Designing a nanobody against a helix-turn-helix protein from Sneathia

A methionine sits in a short loop between two helices of the target, an HTH cro/C1-type domain-containing protein from Sneathia, with a tyrosine next door. This was the patch covered by the starting design, a 120-residue nanobody. Every structure and binding outcome described here came from computer prediction, and none was measured.

Target sequence: MKYKYQNLKDTIKEKGYMLEYIARELGISPITLNSKIKGTCPFKLPEMYKIIDTLDLKKEDILNIFFEIKSH

Starting nanobody: QVQLQESGGGLVQPGGSLRLSCAASGSISGISLMGWYRQDPGKGRELVALILSDGKTRYAGSVKGRFTISRDNAKNTVYLEMSSLKPEDTAVYYCNAGQYGEDDTDLSFWGQGTQVTVSS

Computed backbone of the complex, before any changes:
Amino acid sequence: MKYKYQNLKDTIKEKGYMLEYIARELGISPITLNSKIKGTCPFKLPEMYKIIDTLDLKKEDILNIFFEIKSH
Amino acid sequence: QVQLQESGGGLVQPGGSLRLSCAASGSISGISLMGWYRQDPGKGRELVALILSDGKTRYAGSVKGRFTISRDNAKNTVYLEMSSLKPEDTAVYYCNAGQYGEDDTDLSFWGQGTQVTVSS
Repeated sequence: MKYKYQNLKDTIKEKGYMLEYIARELGISPITLNSKIKGTCPFKLPEMYKIIDTLDLKKEDILNIFFEIKSH
Repeated sequence: QVQLQESGGGLVQPGGSLRLSCAASGSISGISLMGWYRQDPGKGRELVALILSDGKTRYAGSVKGRFTISRDNAKNTVYLEMSSLKPEDTAVYYCNAGQYGEDDTDLSFWGQGTQVTVSS
């Protein structure tokens, strides 16, 4: 229950990246990225696209990570 | 602690080649990504190339096709093969390594930097 986007945080680690690196790619501080992952600050659409590209996310991953869309 | 030692920088003519090396030593367990950044005076460090422990790579657009990053996990060493060098590649090049720490903490380490100068 720590993070709104816990799946994103987990995926970053599973793929071998660091939060600091992702923050650099987005042009934001690691503190700001942490706030966005916690859900206290919203992601901007360009930031989501950059994360998708950097992590090579598939459609299913994108839905799980950013939209919490689940099957019926 | 992780110590990073760069080598291989120098002066080279345009169109020339250089090979940078960065050896990691110390408490190296859990090192994941390694990479090269470069810095012009008065600017921030920019990513040049990144390599993950599984060999996946990423490059800055300005160096794609000219630079190749590679990694010898047995020696904990990362290399940057630079070819077709241009004056705009002149910079101090820094090695970077990320390490997963305990309690989901991430650690980041930087070398001292090695100067690359491309000049006729």

Residues are numbered sequentially along each chain, without an antibody numbering scheme. The methionine is the target's M18, and the tyrosine is Y17. At the start, the nanobody's L33, Y100 and D106 surrounded M18, while its L33, L50, L52 and R58 lay against Y17. Every substitution below was made in the nanobody, and each mutant was compared with the baseline, the best design up to that point.

1. Q99R changed a CDR3 glutamine that only grazed the target's M18. The substitution was predicted to be deleterious. The mutant had no reliable binding pose, and the loss of so faint a contact does not explain why. The starting design remained the baseline.

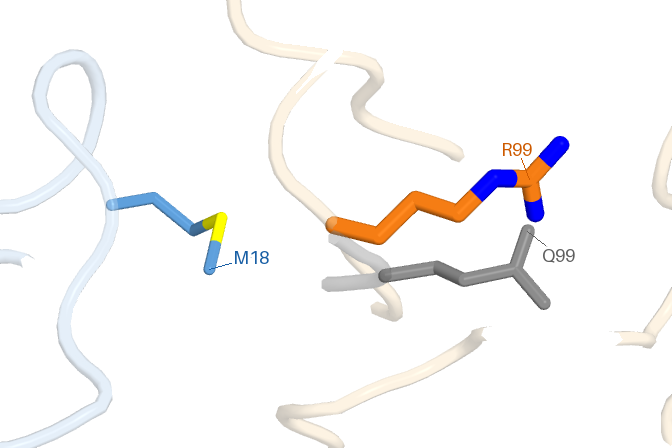
Q99R beside the target's M18, with the old side chain in gray, the new one in orange and target residues in blue. Here and below, any dashes link polar atoms that lie close in one sampled model; some don't hold up in repeat predictions, and the text doesn't count them.

2. L33D replaced a CDR1 leucine that rested on the target's Y17 and M18. The predicted effect was negative, and the nanobody could not be placed with confidence. Aspartate is short and charged, so it probably gave up water next to two largely nonpolar side chains and gained little in return.

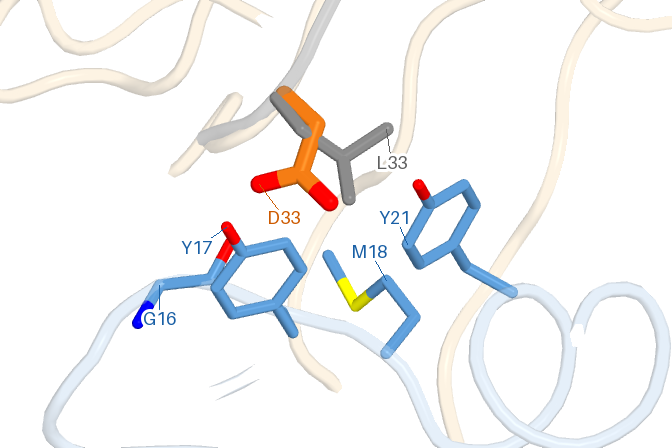
L33D laid onto the earlier design's pose, with the target's G16, Y17, M18 and Y21.

3. R58P, Y100P and S108T came together. In CDR2, R58 had touched the target's Y17 and T54, hydrogen bonded to Y21 and formed a salt bridge with D53. In CDR3, Y100 had lain against K13, G16 and M18 and bonded to the backbone of K13, G16 and Y17, while S108 bonded to E20. The trio was predicted to weaken binding. No dependable pose emerged. Proline cannot donate hydrogen bonds and restricts the backbone, which makes the prolines plausible suspects, though neither was tested alone.

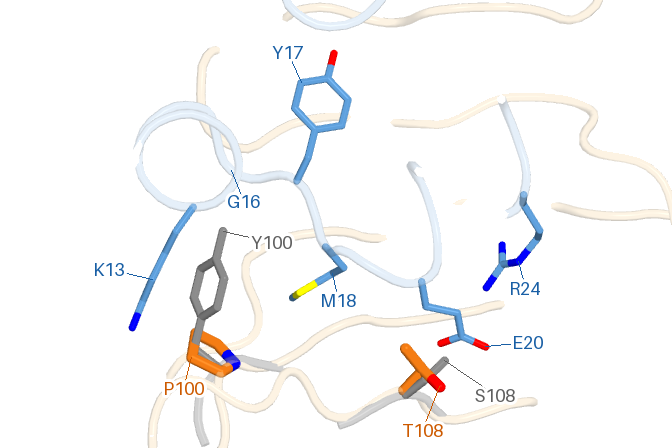
Y100P and S108T laid onto the earlier design's pose, with the target's K13, G16, Y17, M18, E20 and R24.

4. L33Q, L50I and Y100R touched all three CDRs. L33 had sat on the target's Y17 and M18, L50 on Y17 and Y21, and Y100 along the stretch from K13 to M18. Together they were predicted to stabilize the complex, and the mutant became the baseline. Q33 lay against M18 and Y21 and hydrogen bonded to the M18 backbone, I50 kept both tyrosines, and R100 met K13 and bonded to the Y17 backbone. Elsewhere, the nanobody's S32 settled on G16, its R45 backbone bonded to R24 and its R58 bonded to Y17, while its Y37 lost a bond to R24. Loops often leave backbone groups free for a partner such as glutamine, but the credit here belongs to the set.

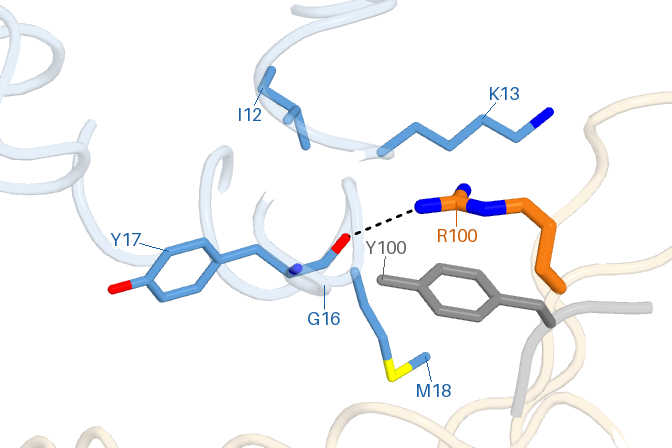
Y100R with the target's I12, K13, G16, Y17 and M18.

5. S32Q lengthened a CDR1 serine that sat against the target's G16 and hydrogen bonded to its backbone. This was predicted to destabilize the complex. Q32 touched G16 and M18 but lacked the backbone bond. The nanobody's R58 also lost its bond to Y17, although its D104 picked up contact with K13. Glycine lets a partner come very close, and the short serine probably suited that distance better.

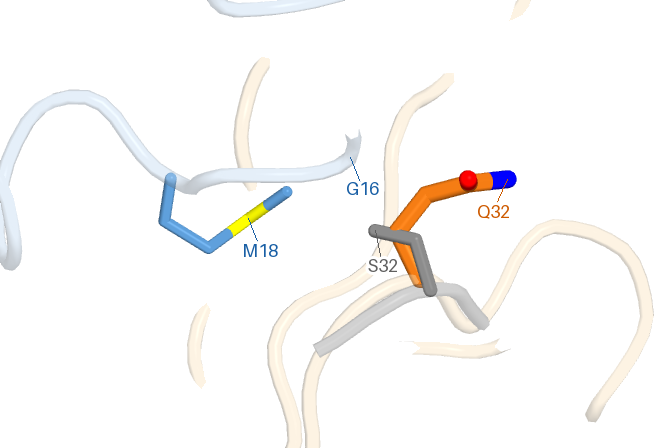
S32Q with the target's G16 and M18.

6. I28T and Q33I in CDR1 were combined with G98A in CDR3. I28 had no lasting contact with the target and G98 just brushed M18, whereas Q33 lay on M18 and Y21 and bonded to the M18 backbone. The mutant was predicted to be strongly deleterious, and its position on the target was uncertain. An isoleucine side chain cannot make the hydrogen bond that Q33 made, but the other substitutions may have contributed too.

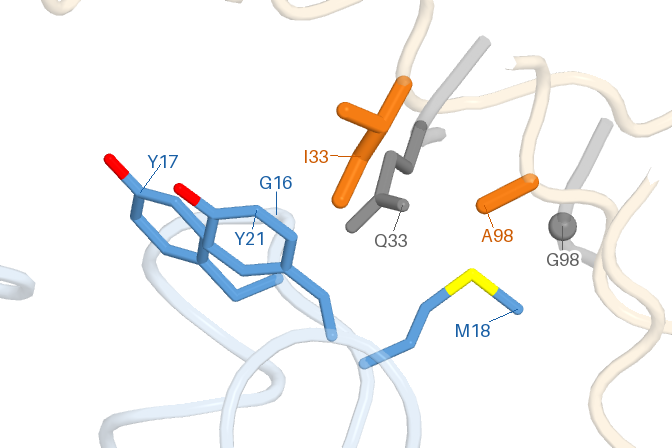
Q33I and G98A with the target's G16, Y17, M18 and Y21.

7. I50Y, G98D and S108N were next. I50 had nestled against the target's Y17 and Y21, while G98 skimmed M18 and S108 skimmed M18 and E20. The predicted effect was large and negative, with no trustworthy pose. A ring at position 50 may have crowded the tyrosines, or a charge at 98 may have sat poorly near M18. This mutant could not separate those possibilities.

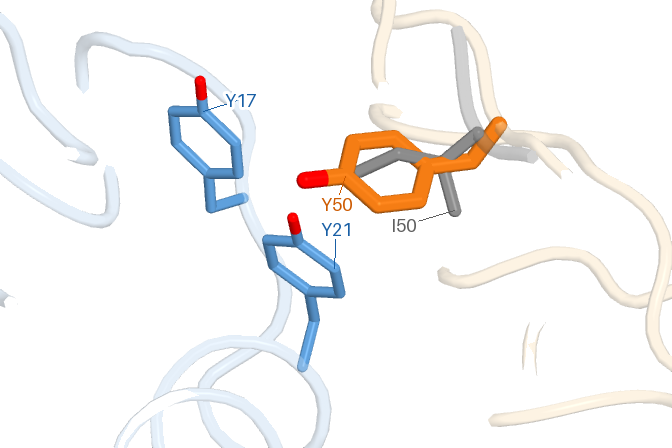
I50Y laid onto the earlier design's pose, with the target's Y17 and Y21.

8. D106S shortened a CDR3 aspartate that touched the target's M18 and hydrogen bonded to the backbone of L19. It was predicted to weaken binding. S106 made no persistent contact with the target. L19 lies at the start of a helix, where exposed backbone NH groups welcome a negative charge, and serine probably lacked both the reach and the charge to serve them.

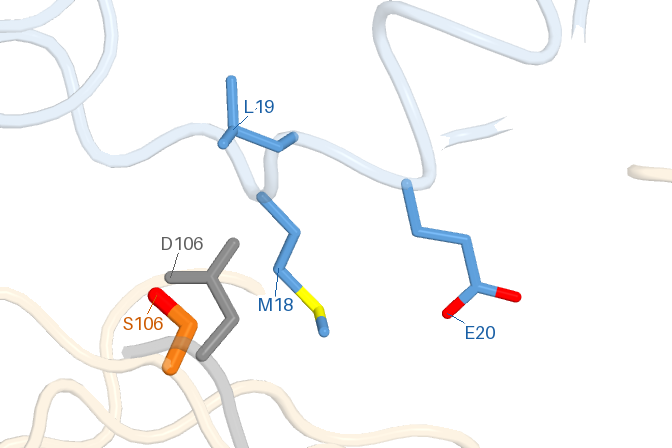
D106S with the target's M18, L19 and E20.

9. Q99R was tried again, now on the baseline from mutant 4, where Q99 had no regular contact with the target. Here it was predicted to be beneficial, and it was carried forward. R99 itself only grazed M18. Around it, the nanobody's R100 gained contact with M18 and L19 and its Y37 bonded to E20, while its Q33 left Y21 and its D104 lost a salt bridge with K13. The benefit was probably indirect, perhaps through the shape of CDR3. Set beside mutant 1, this showed that a substitution's predicted effect can reverse when its neighbors change.

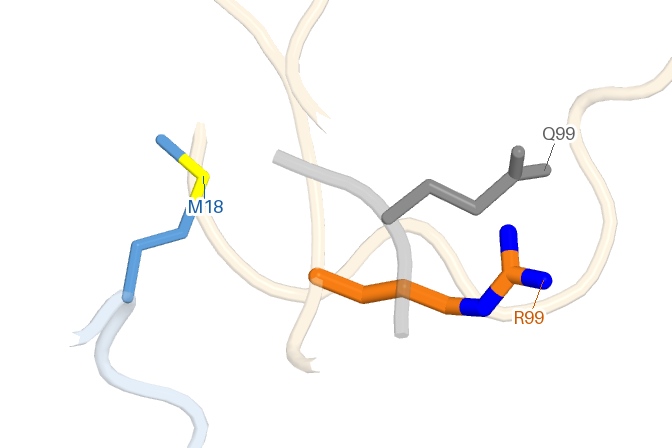
Q99R with the target's M18.

10. S32N, L52P and A97P altered one position in each CDR. S32 had bonded to the target's G16 backbone, L52 had leaned on Y17, and A97 had been at the fringe of M18. The combination was predicted to destabilize the complex severely. No convincing pose was found. The prolines may have distorted the strands leading into CDR2 and CDR3, and the serine's close fit may have been lost as well.

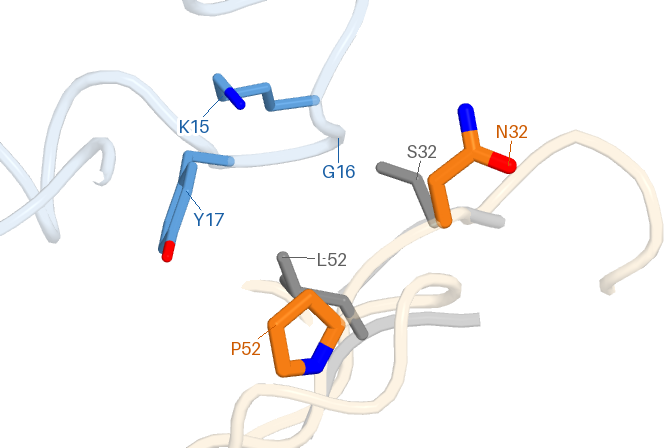
S32N and L52P laid onto the earlier design's pose, with the target's K15, G16 and Y17.

11. I50K was joined by the CDR3 substitutions D106L and L107M. I50 had contacted the target's Y17 and Y21, and L107 had lightly touched M18. By now D106 lay against M18 and L19 and bonded to the backbone of L19 and E20. Binding was predicted to weaken sharply, and the pose was unresolved. The mutant put a charge at a nonpolar contact and a nonpolar side chain at a polar one, and either mismatch could have been responsible.

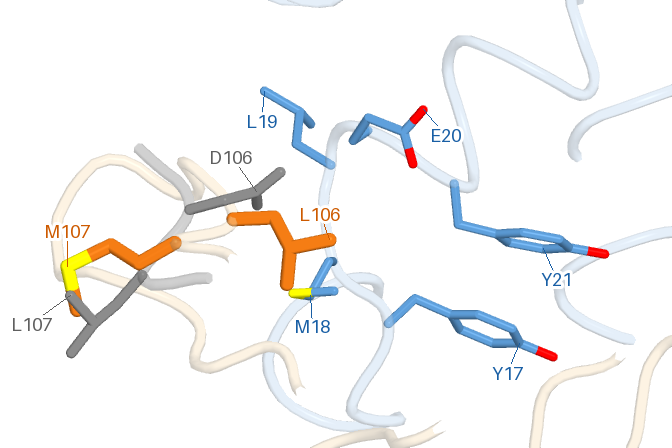
D106L and L107M laid onto the earlier design's pose, with the target's Y17, M18, L19, E20 and Y21.

12. L52G removed the CDR2 side chain that leaned on the target's Y17. On its own, this was predicted to be highly deleterious, and it left no credible pose. The leucine's cover over the tyrosine ring was probably important, although glycine could also have loosened CDR2.

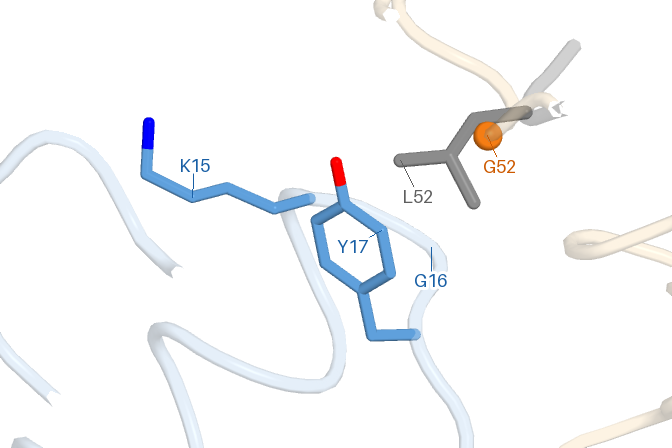
L52G with the target's K15, G16 and Y17.

13. I50F put an aromatic ring in place of the isoleucine lying against the target's Y17 and Y21. The predicted effect was strongly negative. F50 still touched both tyrosines, so the contacts alone do not account for the result. One possibility is that the larger, flat side chain fitted the space poorly.

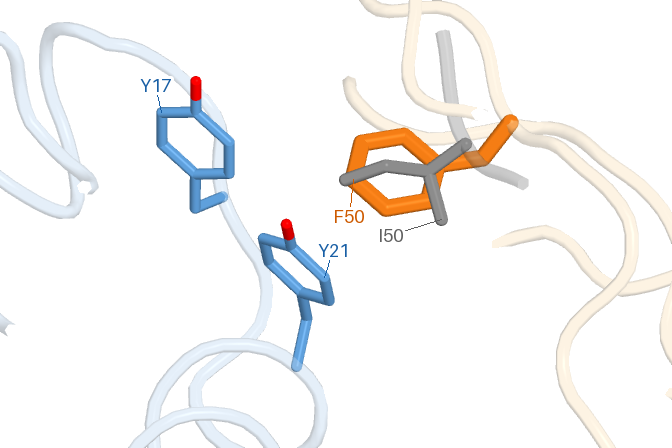
I50F with the target's Y17 and Y21.

14. D104L replaced a CDR3 aspartate that touched the target's Y3 and K9, hydrogen bonding to the first and forming a salt bridge with the second. It was predicted to strengthen binding, and the mutant became the baseline. L104 kept contact with Y3 and K9 and reached L19, N34, I37 and K38, while its backbone bonded to N34. The nanobody's D103 took up a bond to Y3, and its R100 bonded to the K9 backbone, despite coming near that lysine's positive charge. Burying leucine among nonpolar side chains and the carbon stems of lysines was probably worth more than the salt bridge.

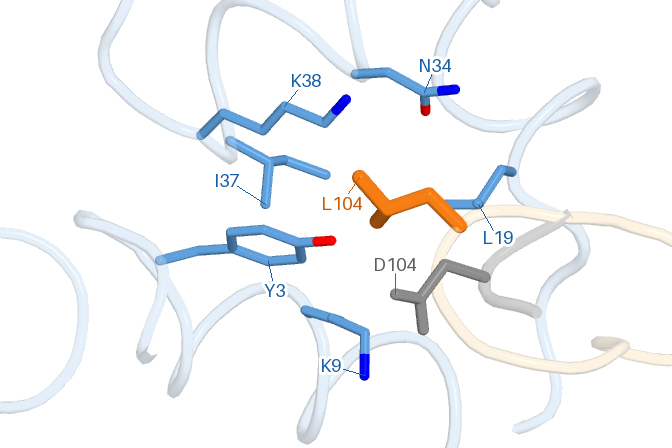
D104L with the target's Y3, K9, L19, N34, I37 and K38.

15. I28V trimmed a CDR1 residue that had no consistent contact with the target. The substitution was predicted to be neutral, and the baseline kept I28. V28 stayed clear of the target too, as might be expected for a conservative change away from the interface.

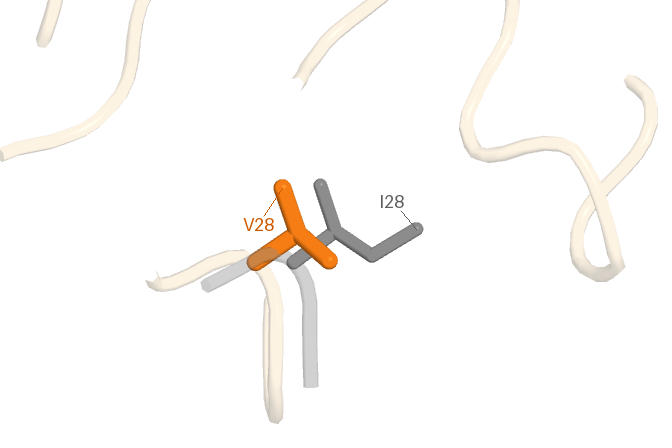
I28V, with no target residue close enough to be drawn.

16. R100Q took the charge off a CDR3 residue that lay against the target's K13, M18 and L19 and bonded to the K9 backbone, close to K9's own charge. Predicted binding was essentially unchanged, so R100 stayed. Q100 kept the backbone bond, added a bond to the K9 side chain and touched K9, K13 and L19. It no longer met M18, however, and the nanobody's D103 lost hold of Y3. Relief from charge repulsion may have been offset by those losses.

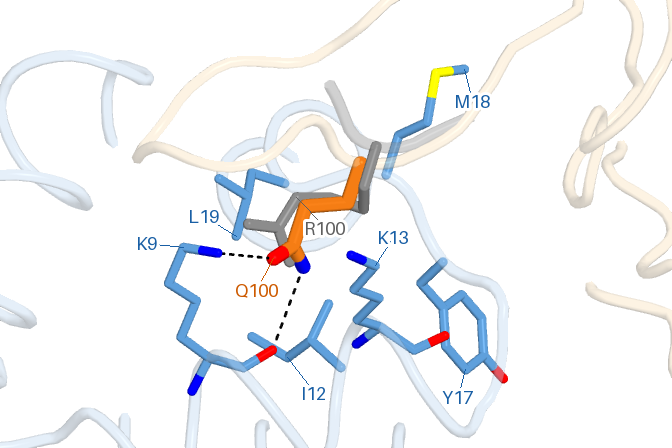
R100Q with the target's K9, I12, K13, Y17, M18 and L19.

17. D106W introduced a bulky ring system where aspartate had touched the target's M18 and L19 and bonded to the backbone of L19 and E20. It was predicted to destabilize the complex greatly. W106 still contacted M18 and L19, but both backbone bonds were gone. The nanobody's Y37 also lost its bond to E20, and its R100 lost the bond to K9. As with D106S, the likely problem was leaving the start of the helix without its carboxylate partner, this time with added bulk.

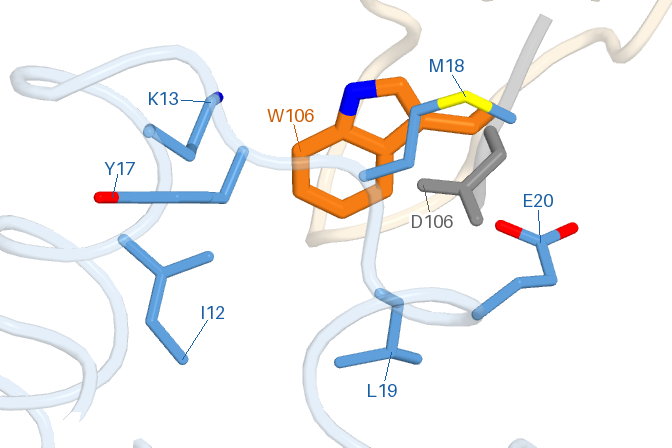
D106W with the target's I12, K13, Y17, M18, L19 and E20.

18. I50L restored the starting residue where isoleucine contacted the target's Y17 and Y21. The reversion was predicted to be deleterious. L50 touched Y21 but no longer Y17. The two side chains are the same size and branch at different points, so shape probably made the difference. This also suggests that L50I had contributed to the gain in mutant 4, although the background had since changed.

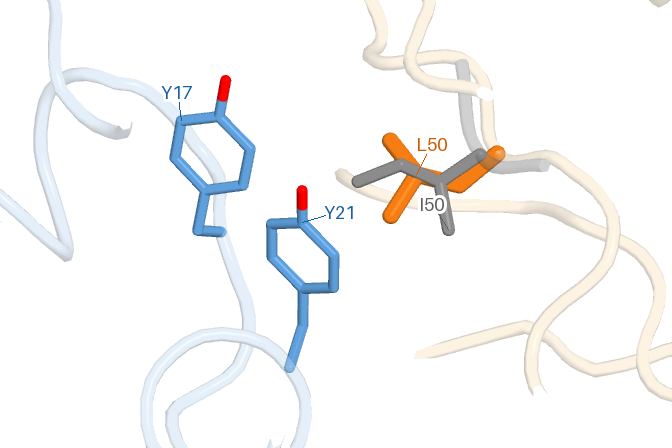
I50L with the target's Y17 and Y21.

19. I50V removed a single carbon from the same isoleucine, which still lay against the target's Y17 and Y21. The predicted effect was heavily negative, and no pose could be assigned with confidence. Valine branches as isoleucine does, but it may have been too short to fill the space by the tyrosines.

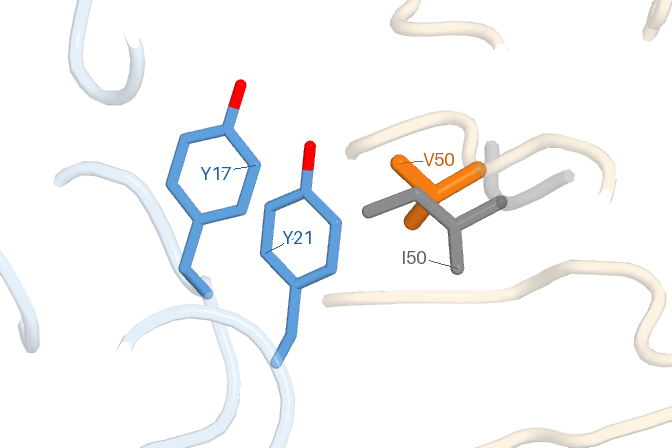
I50V with the target's Y17 and Y21.

The best design overall was mutant 14, carrying L33Q, L50I, Q99R, Y100R and D104L. It was predicted to bind far better than the starting nanobody, and its interface was modelled with confidence.

Final nanobody: QVQLQESGGGLVQPGGSLRLSCAASGSISGISQMGWYRQDPGKGRELVAIILSDGKTRYAGSVKGRFTISRDNAKNTVYLEMSSLKPEDTAVYYCNAGRRGEDLTDLSFWGQGTQVTVSS

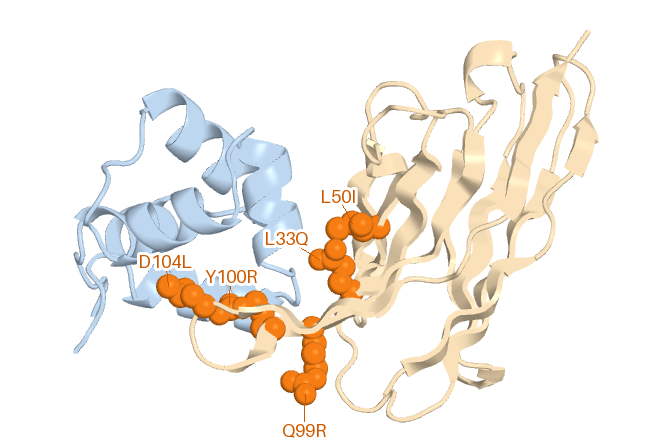
The whole final complex, with the target in pale blue, the nanobody in pale orange and the side chains that differ from the start as orange spheres.

The predictions favored closely fitted aliphatic side chains on this target's nonpolar surfaces. Its Y17 and Y21 were best served by isoleucine at nanobody position 50, where leucine, valine and phenylalanine all fell short, with leucine at 52 also covering Y17. The patch around the target's Y3, L19 and I37 preferred leucine to aspartate at 104.

Along the target's exposed backbone, the predictions favored polar partners: a small serine at 32 for G16, and above all aspartate at 106 for L19 and E20. Glutamine at 33 bonded to the M18 backbone, though it was never tested alone. Position 100 accepted either arginine or glutamine, and arginine at 99 helped only after other changes. The nanobody's R58, which contacted the target's Y17, Y21, D53, T54 and D56 in the final model, and its framework residues Y37, R45 and L47 added to the interface, but none was tested individually.

The changes that the predictions argued against were aspartate at 33, a longer side chain at 32, a different size or shape at 50, and loss of the leucine at 52 or the carboxylate at 106. Prolines in the binding loops also call for caution, though they were only tried in combination with other substitutions.